# Fitting a minibinder to a bacterial sigma factor

A methionine near the end of a helix offers a long, flexible, nonpolar side chain at this site on a sigma-70 family RNA polymerase sigma factor from Phycisphaerae. Around it lie a threonine, other nonpolar residues and several charged ones.

Target sequence: MEFERFSSEVDLRRRRDSDFVDRLIRRADWLQGQDRELVLAMFDRSMSAAAISRMTGIPARQIRKRLRQLVTRLNDPRVAYVVAHHNSWNPTMKAIGQELFVHGRTMREVCQDLGLSLHCVRKNRDAIEAMALAQQHRARPSRTWRRTERGGA

Starting minibinder, 65 residues: SDKELKKELKKVLKELYKKLKKKKKGNSKQKKKVLKRIKEILENADKFSVEEMLAFVRLIKAFYF

Predicted structure:
């Protein structure tokens, strides 16, 4: 048995998206277990979903669905924000941020796993989202050519 | 060397085979497919690269252990 190679069309897309693939490989370290190994298998080892399916026994459609979810999460600026800043937060906010954003758990799962109320988890989620959004706006280029139209404190 | 690495990977695959066969929980259709795949690789190790065998070991450990 042999591993399937990417098609020539996929190889061309990979060359144009090399920064995208390198980013996913680096960010796979944010993930654990099955999720981490799926991302590495697809993007670092160049395995097709069909090849991963043959190695794991899991239907290829399920592999593709999970990989799409993981790619979306790894490119989410809120997830990057949590990874960069969670060590500066109190233990409760750190745990909530990691479970909700990095590991993709639902609000209910986080409440159950951490023994926290839905109100507490929601409050911390909203605070994290607000901080992440504020960081994104600070990183944007200035609107200096249009600043006089909206001037004011 | 590649020969020594393959020898160690075959040992790991044999252990994974035994452990997986003993597992009672999980999807038996998936498990059967994986067990068959392990035997195929062990019987045809010369046809697989060290990298391919290592990738298989990592996926099996992540998904079943």
């Amino acid at each position: 048995m042999e591993f399937e190679r990417f098609s020539s069309e996929v190889d061309l897309r990979r060359r144009r998206d090399s920064d995208f693939v390198d980013r996913l490989i680096r960010r796979a370290d944010w993930l654990q277990g099955q999720d981490r190994e799926l991302v590495l298998a697809m993007f670092d080892r160049s395995m097709s979903a069909a090849a991963i399916s043959r190695m794991t026994g899991i239907p290829a459609r399920q592999i593709r669905k999970r990989l799409r979810q993981l790619v979306t999460r790894l490119n989410d600026p809120r997830v990057a924000y949590v990874v960069a800043h969670h060590n500066s937060w109190n233990p409760t906010m750190k745990a909530i941020g990691q479970e909700l954003f990095v590991h993709g758990r639902t609000m209910r799962e986080v409440c159950q796993d951490l023994g926290l109320s839905l109100h507490c988890v929601r409050k911390n989620r909203d605070a994290i989202e607000a901080m992440a959004l504020a960081q994104q706006h600070r990183a944007r280029p200035s609107r200096t050519w249009r600043r006089t139209e909206r001037g004011g404190a | 060397s590649d020969k020594e690495l393959k020898k160690e990977l075959k040992k790991v695959l044999k252990e994974l085979y035994k452990k997986l066969k003993k597992k009672k929980k999980g999807n038996s259709k998936q498990k059967k497919k994986v067990l068959k795949r392990i035997k195929e690789i062990l019987e045809n190790a010369d046809k697989f690269s060290v990298e391919e065998m290592l990738a298989f070991v990592r996926l099996i450990k992540a998904f079943y252990f």

The binder meets the site with its second helix (Gln30, Val34 and Arg37) and its third (chiefly Phe56, Arg58, Leu59, Ala62, Phe63 and Tyr64). Each design is compared with the parent, the best design up to that point. All structures and binding effects here are computed estimates that only experiments could confirm.

## Design 1: Phe63 to Leu

The binder's Phe63, in the third helix, rests against the target's Gln34, Leu38, Thr56 and Ile58. With leucine there, the design ranks far lower and has no reliable docked arrangement. Leucine is also hydrophobic, but it probably cannot span these residues as a broad, flat ring does.

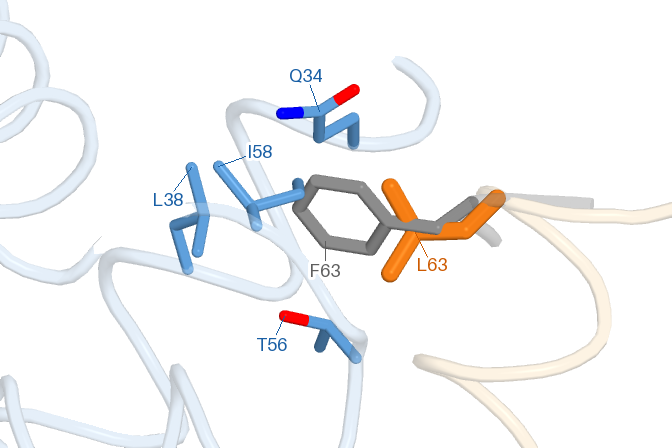
Phe63 to Leu beside the target's Gln34, Leu38, Thr56 and Ile58, with the old side chain gray, the new one orange and target residues blue. These views use one predicted model apiece and draw its polar contacts as dashes; some don't hold up in repeat predictions, and the text doesn't count them.

## Design 2: Ala55 to Asn

Ala55, in the binder's third helix, only grazes the target's Arg45 and Met47. Predicted affinity is higher with asparagine, and this design becomes the parent. Asn55 lies against both residues, suggesting that a slightly longer, neutral polar group fills space that alanine leaves open beside the charged arginine.

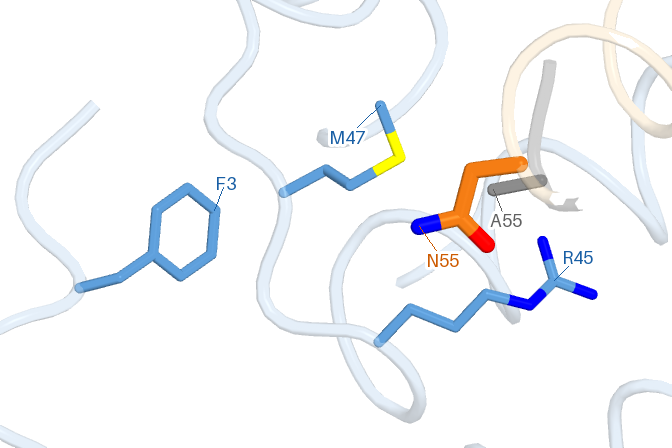
Ala55 to Asn, with the target's Phe3, Arg45 and Met47.

## Design 3: Ile41 to Thr and Arg58 to Lys

In the binder's second helix, Ile41 makes no lasting contact with the target. In the third, Arg58 presses on the target's Arg45, positive charge against positive charge. The pair ranks higher, and both mutations are carried forward.

Thr41 also stays clear of the target, while Lys58 remains near Arg45 without pressing on it. The binder's Asn55 gains a hydrogen bond to Arg45, and its Leu59 reaches the target's Ile52. Less crowding around Arg45 may help, but neither mutation is tested alone.

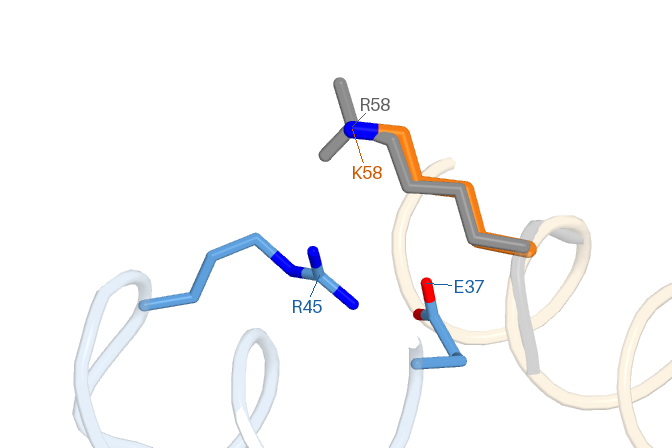
Arg58 to Lys, with the target's Glu37 and Arg45.

## Design 4: Phe56 to Tyr and Ala62 to Tyr

The binder's Phe56 leans on the target's Met55, and its Ala62 on Glu37. Two tyrosines give a much lower predicted affinity.

The binder shifts. Tyr56 touches the target's Phe6 and Met55 and hydrogen-bonds to the Met55 backbone, Tyr62 touches Gly33 and Glu37, and the binder's Glu52 forms a salt bridge with Arg5. However, Asn55 loses the target's Met47, and Leu59 loses Glu37 and Ile52. The new contacts seem a poor trade for the original fit.

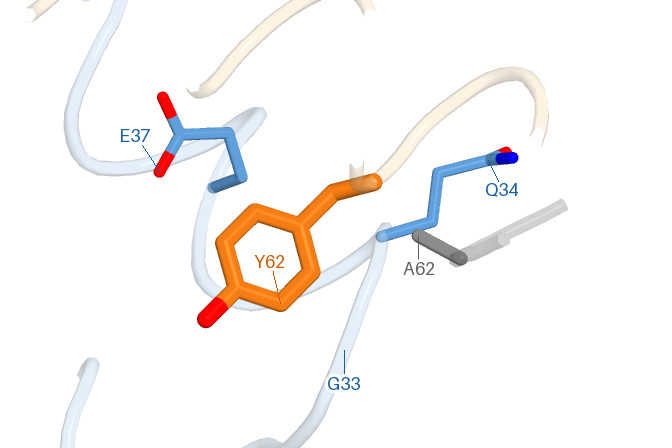
Ala62 to Tyr, with the target's Gly33, Gln34 and Glu37.

## Design 5: Arg37 to Thr and Ala62 to Leu

The binder's Arg37 lies against the like-charged Arg54 of the target, while Ala62 touches Glu37. This combination ranks lower than the parent. Thr37 stays against Arg54 and hydrogen-bonds to its backbone, and Leu62 meets Gly33 and Glu37, but the binder's Leu59 loses Ile52. Added bulk at position 62 may outweigh any relief from removing the charge.

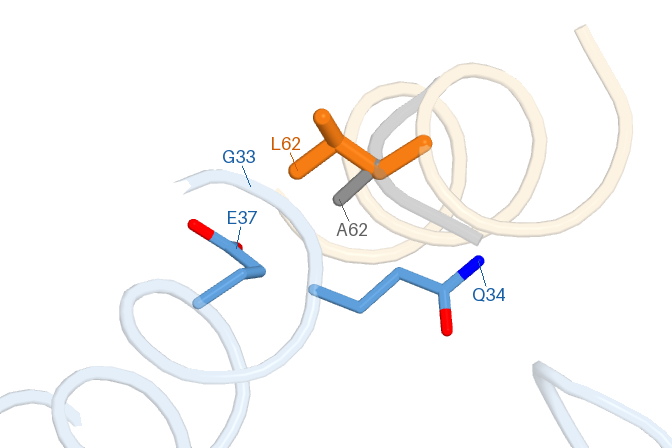
Ala62 to Leu, with the target's Gly33, Gln34 and Glu37.

## Design 6: Ala62 to Leu

Here only the binder's Ala62, next to the target's Glu37, changes. Predicted affinity is far lower, and the model cannot place the binder with confidence. The third helix probably passes too close to the target for a large side chain here. The milder loss in design 5 hints that Thr37 partly compensates.

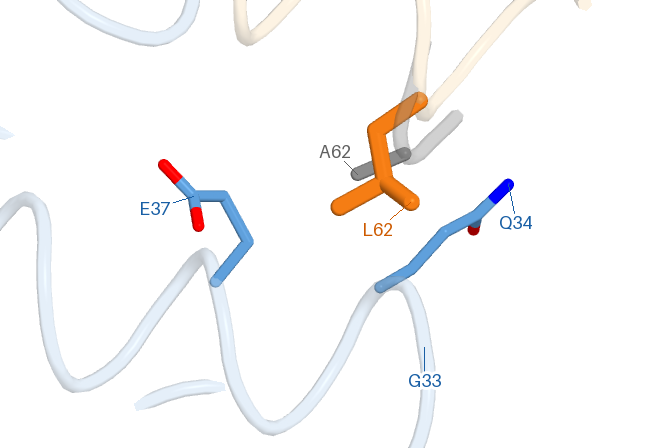
Ala62 to Leu as a single mutation, near the target's Gly33, Gln34 and Glu37.

## Design 7: Phe56 to Ile and Lys58 to Asn

In the parent, Phe56 contacts the target's Met55 and Lys58 sits near its Arg45. The double mutant ranks much lower. Ile56 still touches Met55, Asn58 merely brushes Glu37 and Arg45, and the binder's Leu59 loses Ile52. Isoleucine and asparagine both favor helices less than the residues they replace, which may unsettle the third helix, though their effects cannot be separated.

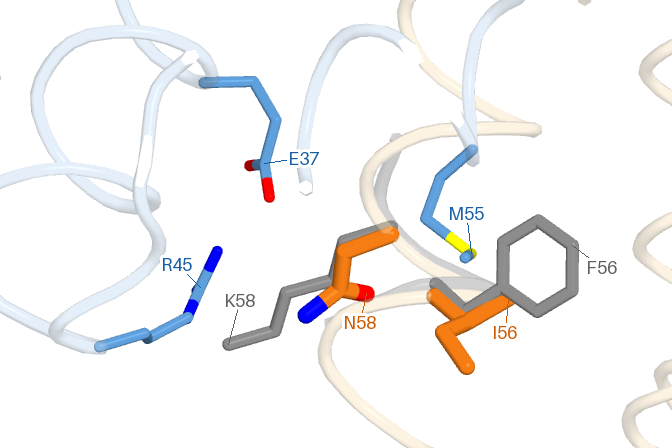
Phe56 to Ile and Lys58 to Asn near the target's Glu37, Arg45 and Met55, with the parent laid onto the new pose.

## Design 8: Asn55 to Glu and Phe63 to Lys

The binder's Asn55 hydrogen-bonds to the target's Arg45 and touches Met47, while Phe63 covers the patch around Leu38 and Ile58. Predicted affinity drops sharply, leaving no dependable pose. Glutamate could in principle pair with Arg45, but lysine brings a charge to a largely nonpolar patch. Given design 1, losing the ring could be enough to explain this, so Glu55 remains an open question.

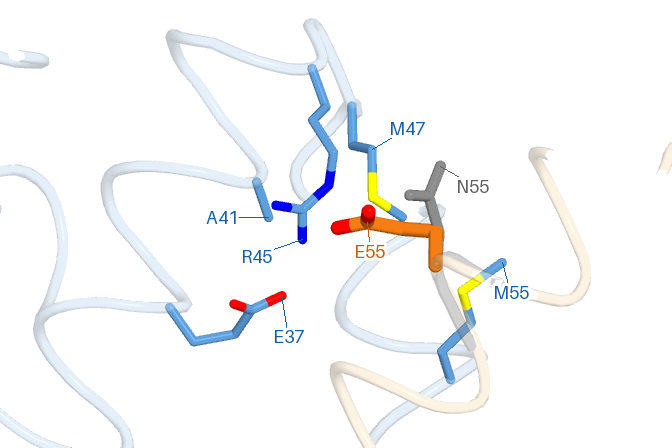
Asn55 to Glu near the target's Glu37, Ala41, Arg45, Met47 and Met55, laid onto the parent's pose.

## Design 9: Asn55 to His and Tyr64 to Phe

The binder's Asn55 hydrogen-bonds to the target's Arg45. Its last residue, Tyr64, rests on the target's Thr56 and hydrogen-bonds to that backbone. Together the mutations rank far lower.

His55 touches Arg45 and Met47 without the hydrogen bond, and Phe64, lacking a hydroxyl, hardly meets Thr56. The binder's Gln30 picks up a bond to the Thr56 backbone but loses Ile58, and Leu59 loses Glu37 and Ile52. Either missing hydrogen bond could account for the loosened fit.

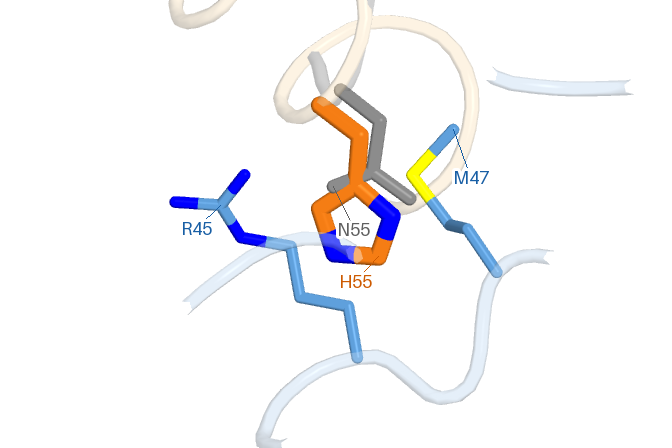
Asn55 to His, with the target's Arg45 and Met47.

## Design 10: Phe63 to Ser and Tyr64 to Ser

These neighboring binder rings both contact the target's Thr56, and Phe63 also reaches Gln34, Leu38 and Ile58. With two serines, predicted affinity is much lower and the binder's placement becomes uncertain. Small polar side chains presumably leave bare the surface that the rings cover.

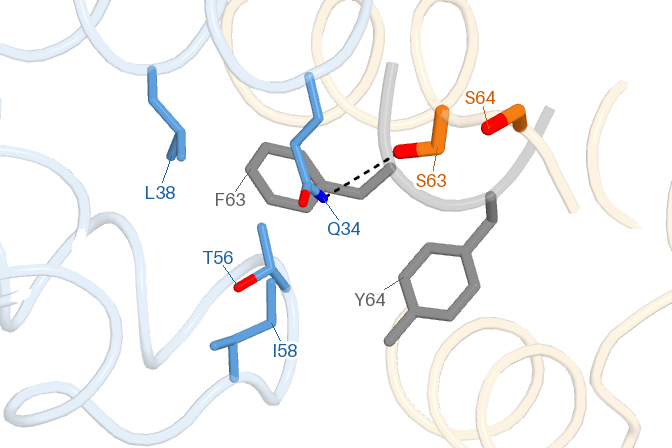
Phe63 to Ser and Tyr64 to Ser, with the target's Gln34, Leu38, Thr56 and Ile58.

## Design 11: Lys58 to Tyr and Phe63 to Leu

The binder's Lys58 is near the target's Arg45, and its Phe63 sits against Gln34, Leu38, Thr56 and Ile58. The design ranks well below the parent, without a trustworthy pose. Leu63 alone has the same effect in design 1, so we learn little about Tyr58 except that it offers no rescue.

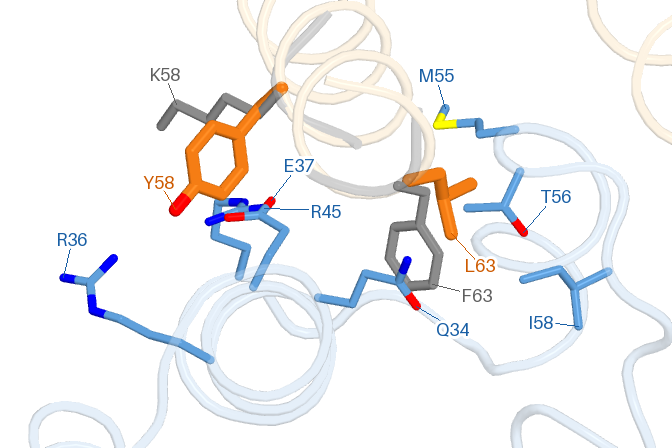
Lys58 to Tyr and Phe63 to Leu, laid onto the parent's pose, with target residues including Glu37, Arg45, Thr56 and Ile58.

## Design 12: Gln30 to Asn

Gln30, in the binder's second helix, touches the target's loop residues Gly57 and Ile58. The ranking is essentially unchanged, so the parent stays. Asn30 keeps both contacts, which suggests that either amide is long enough here.

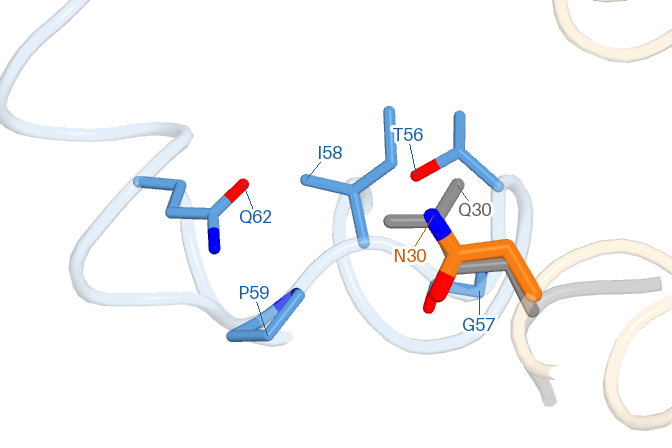
Gln30 to Asn, with the target's Thr56, Gly57, Ile58, Pro59 and Gln62.

## Design 13: Leu59 to Gln

The binder's Leu59 nestles among the target's Glu37, Met47, Ile52, Met55 and Thr56. Glutamine makes the predicted affinity far lower, and no convincing complex emerges. Although similar in size, it would probably have to give up water in this mostly nonpolar setting without finding good hydrogen-bond partners.

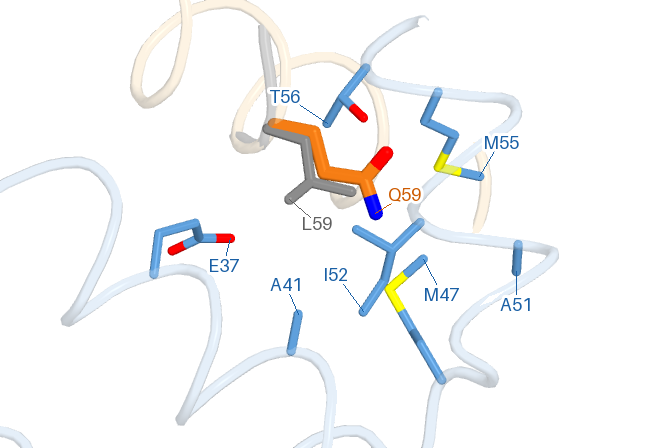
Leu59 to Gln, laid onto the parent's pose, with target residues including Glu37, Met47, Ile52, Met55 and Thr56.

## Design 14: Gln30 to Asn and Arg37 to Leu

The binder's Gln30 touches the target's Gly57 and Ile58, and its Arg37 lies against Arg54. This design ranks higher and becomes the parent, with both mutations kept.

Asn30 holds the same loop contacts, while Leu37 settles on the target's Met55. Since Asn30 alone makes no clear difference, the gain most likely comes from Leu37, which replaces a repulsion between arginines with a hydrophobic contact.

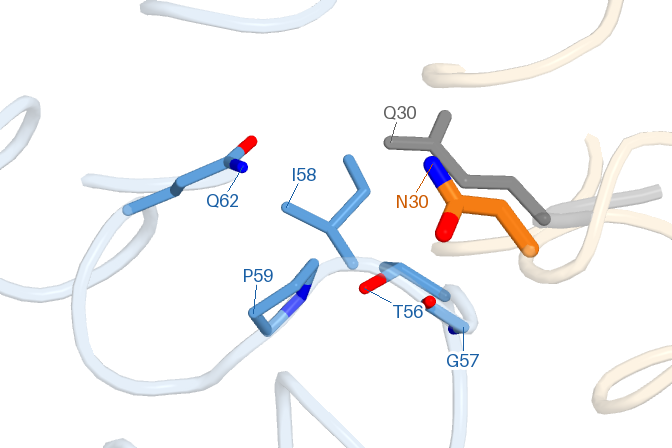
Gln30 to Asn, shown with the target's Thr56, Gly57, Ile58, Pro59 and Gln62.

## Design 15: Val34 to Phe

Val34, in the binder's second helix, sits against the target's Thr56. Phenylalanine ranks far lower, and the model finds no secure docking position. The gap that suits valine is probably too tight for a ring.

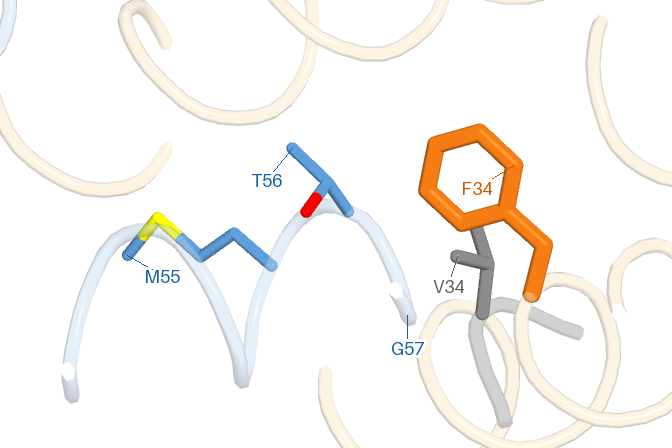
Val34 to Phe, with the target's Met55, Thr56 and Gly57.

## Design 16: Val34 to Phe and Lys58 to Asp

The parent has Val34 against the target's Thr56 and Lys58 near its Arg45. Predicted affinity is again much lower, with no well-defined pose. Aspartate might attract Arg45, but Phe34 alone is enough to disrupt the complex, so any benefit could be masked.

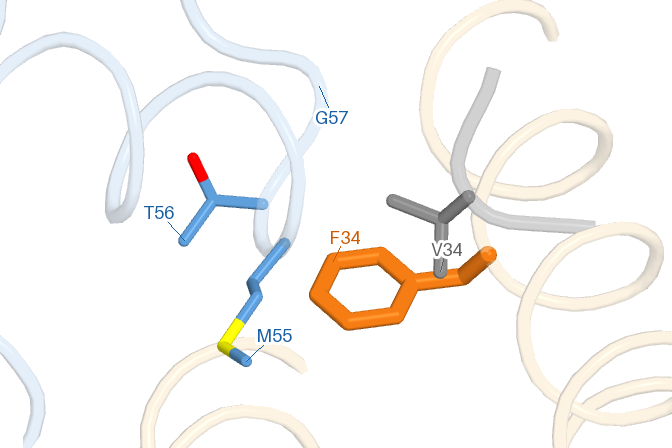
Val34 to Phe, from the double mutant, with the target's Met55, Thr56 and Gly57.

## The final design

The best overall is design 14, which carries Gln30 to Asn, Arg37 to Leu, Ile41 to Thr, Ala55 to Asn and Arg58 to Lys. It ranks far higher than the starting binder, and its interface is predicted with confidence.

Final sequence: SDKELKKELKKVLKELYKKLKKKKKGNSKNKKKVLKLIKETLENADKFSVEEMLNFVKLIKAFYF

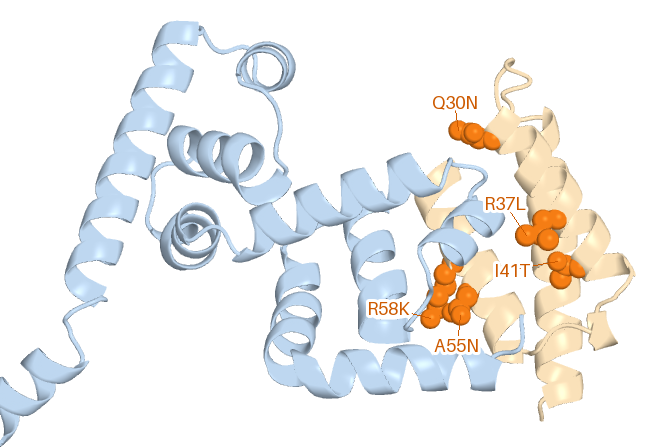
The final complex, with the target pale blue, the binder pale orange and the side chains that differ from the start as orange spheres.

## What this target wants from a binder

The predictions favor a hydrophobic center on the binder's third helix: leucine at 59, among the target's Met47, Ile52, Met55 and Thr56, and phenylalanine at 63, against Leu38, Thr56 and Ile58. Phe56 on the target's Met55 and Tyr64 on its Thr56 also look worth keeping, though they are only changed alongside other mutations.

Toward the edges, the predictions favor asparagine at binder position 55, where it can hydrogen-bond to the target's Arg45, and leucine at 37, which meets Met55 and puts no charge beside Arg54. Lys58 and Thr41 are favored as a pair, and position 30 accepts glutamine or asparagine.

The changes to avoid, by these predictions, are added bulk at the binder's Val34 or Ala62, a polar side chain at 59, and loss of the ring at 63. New contacts at the rim appear to count for little when Leu59 is pulled from its seat.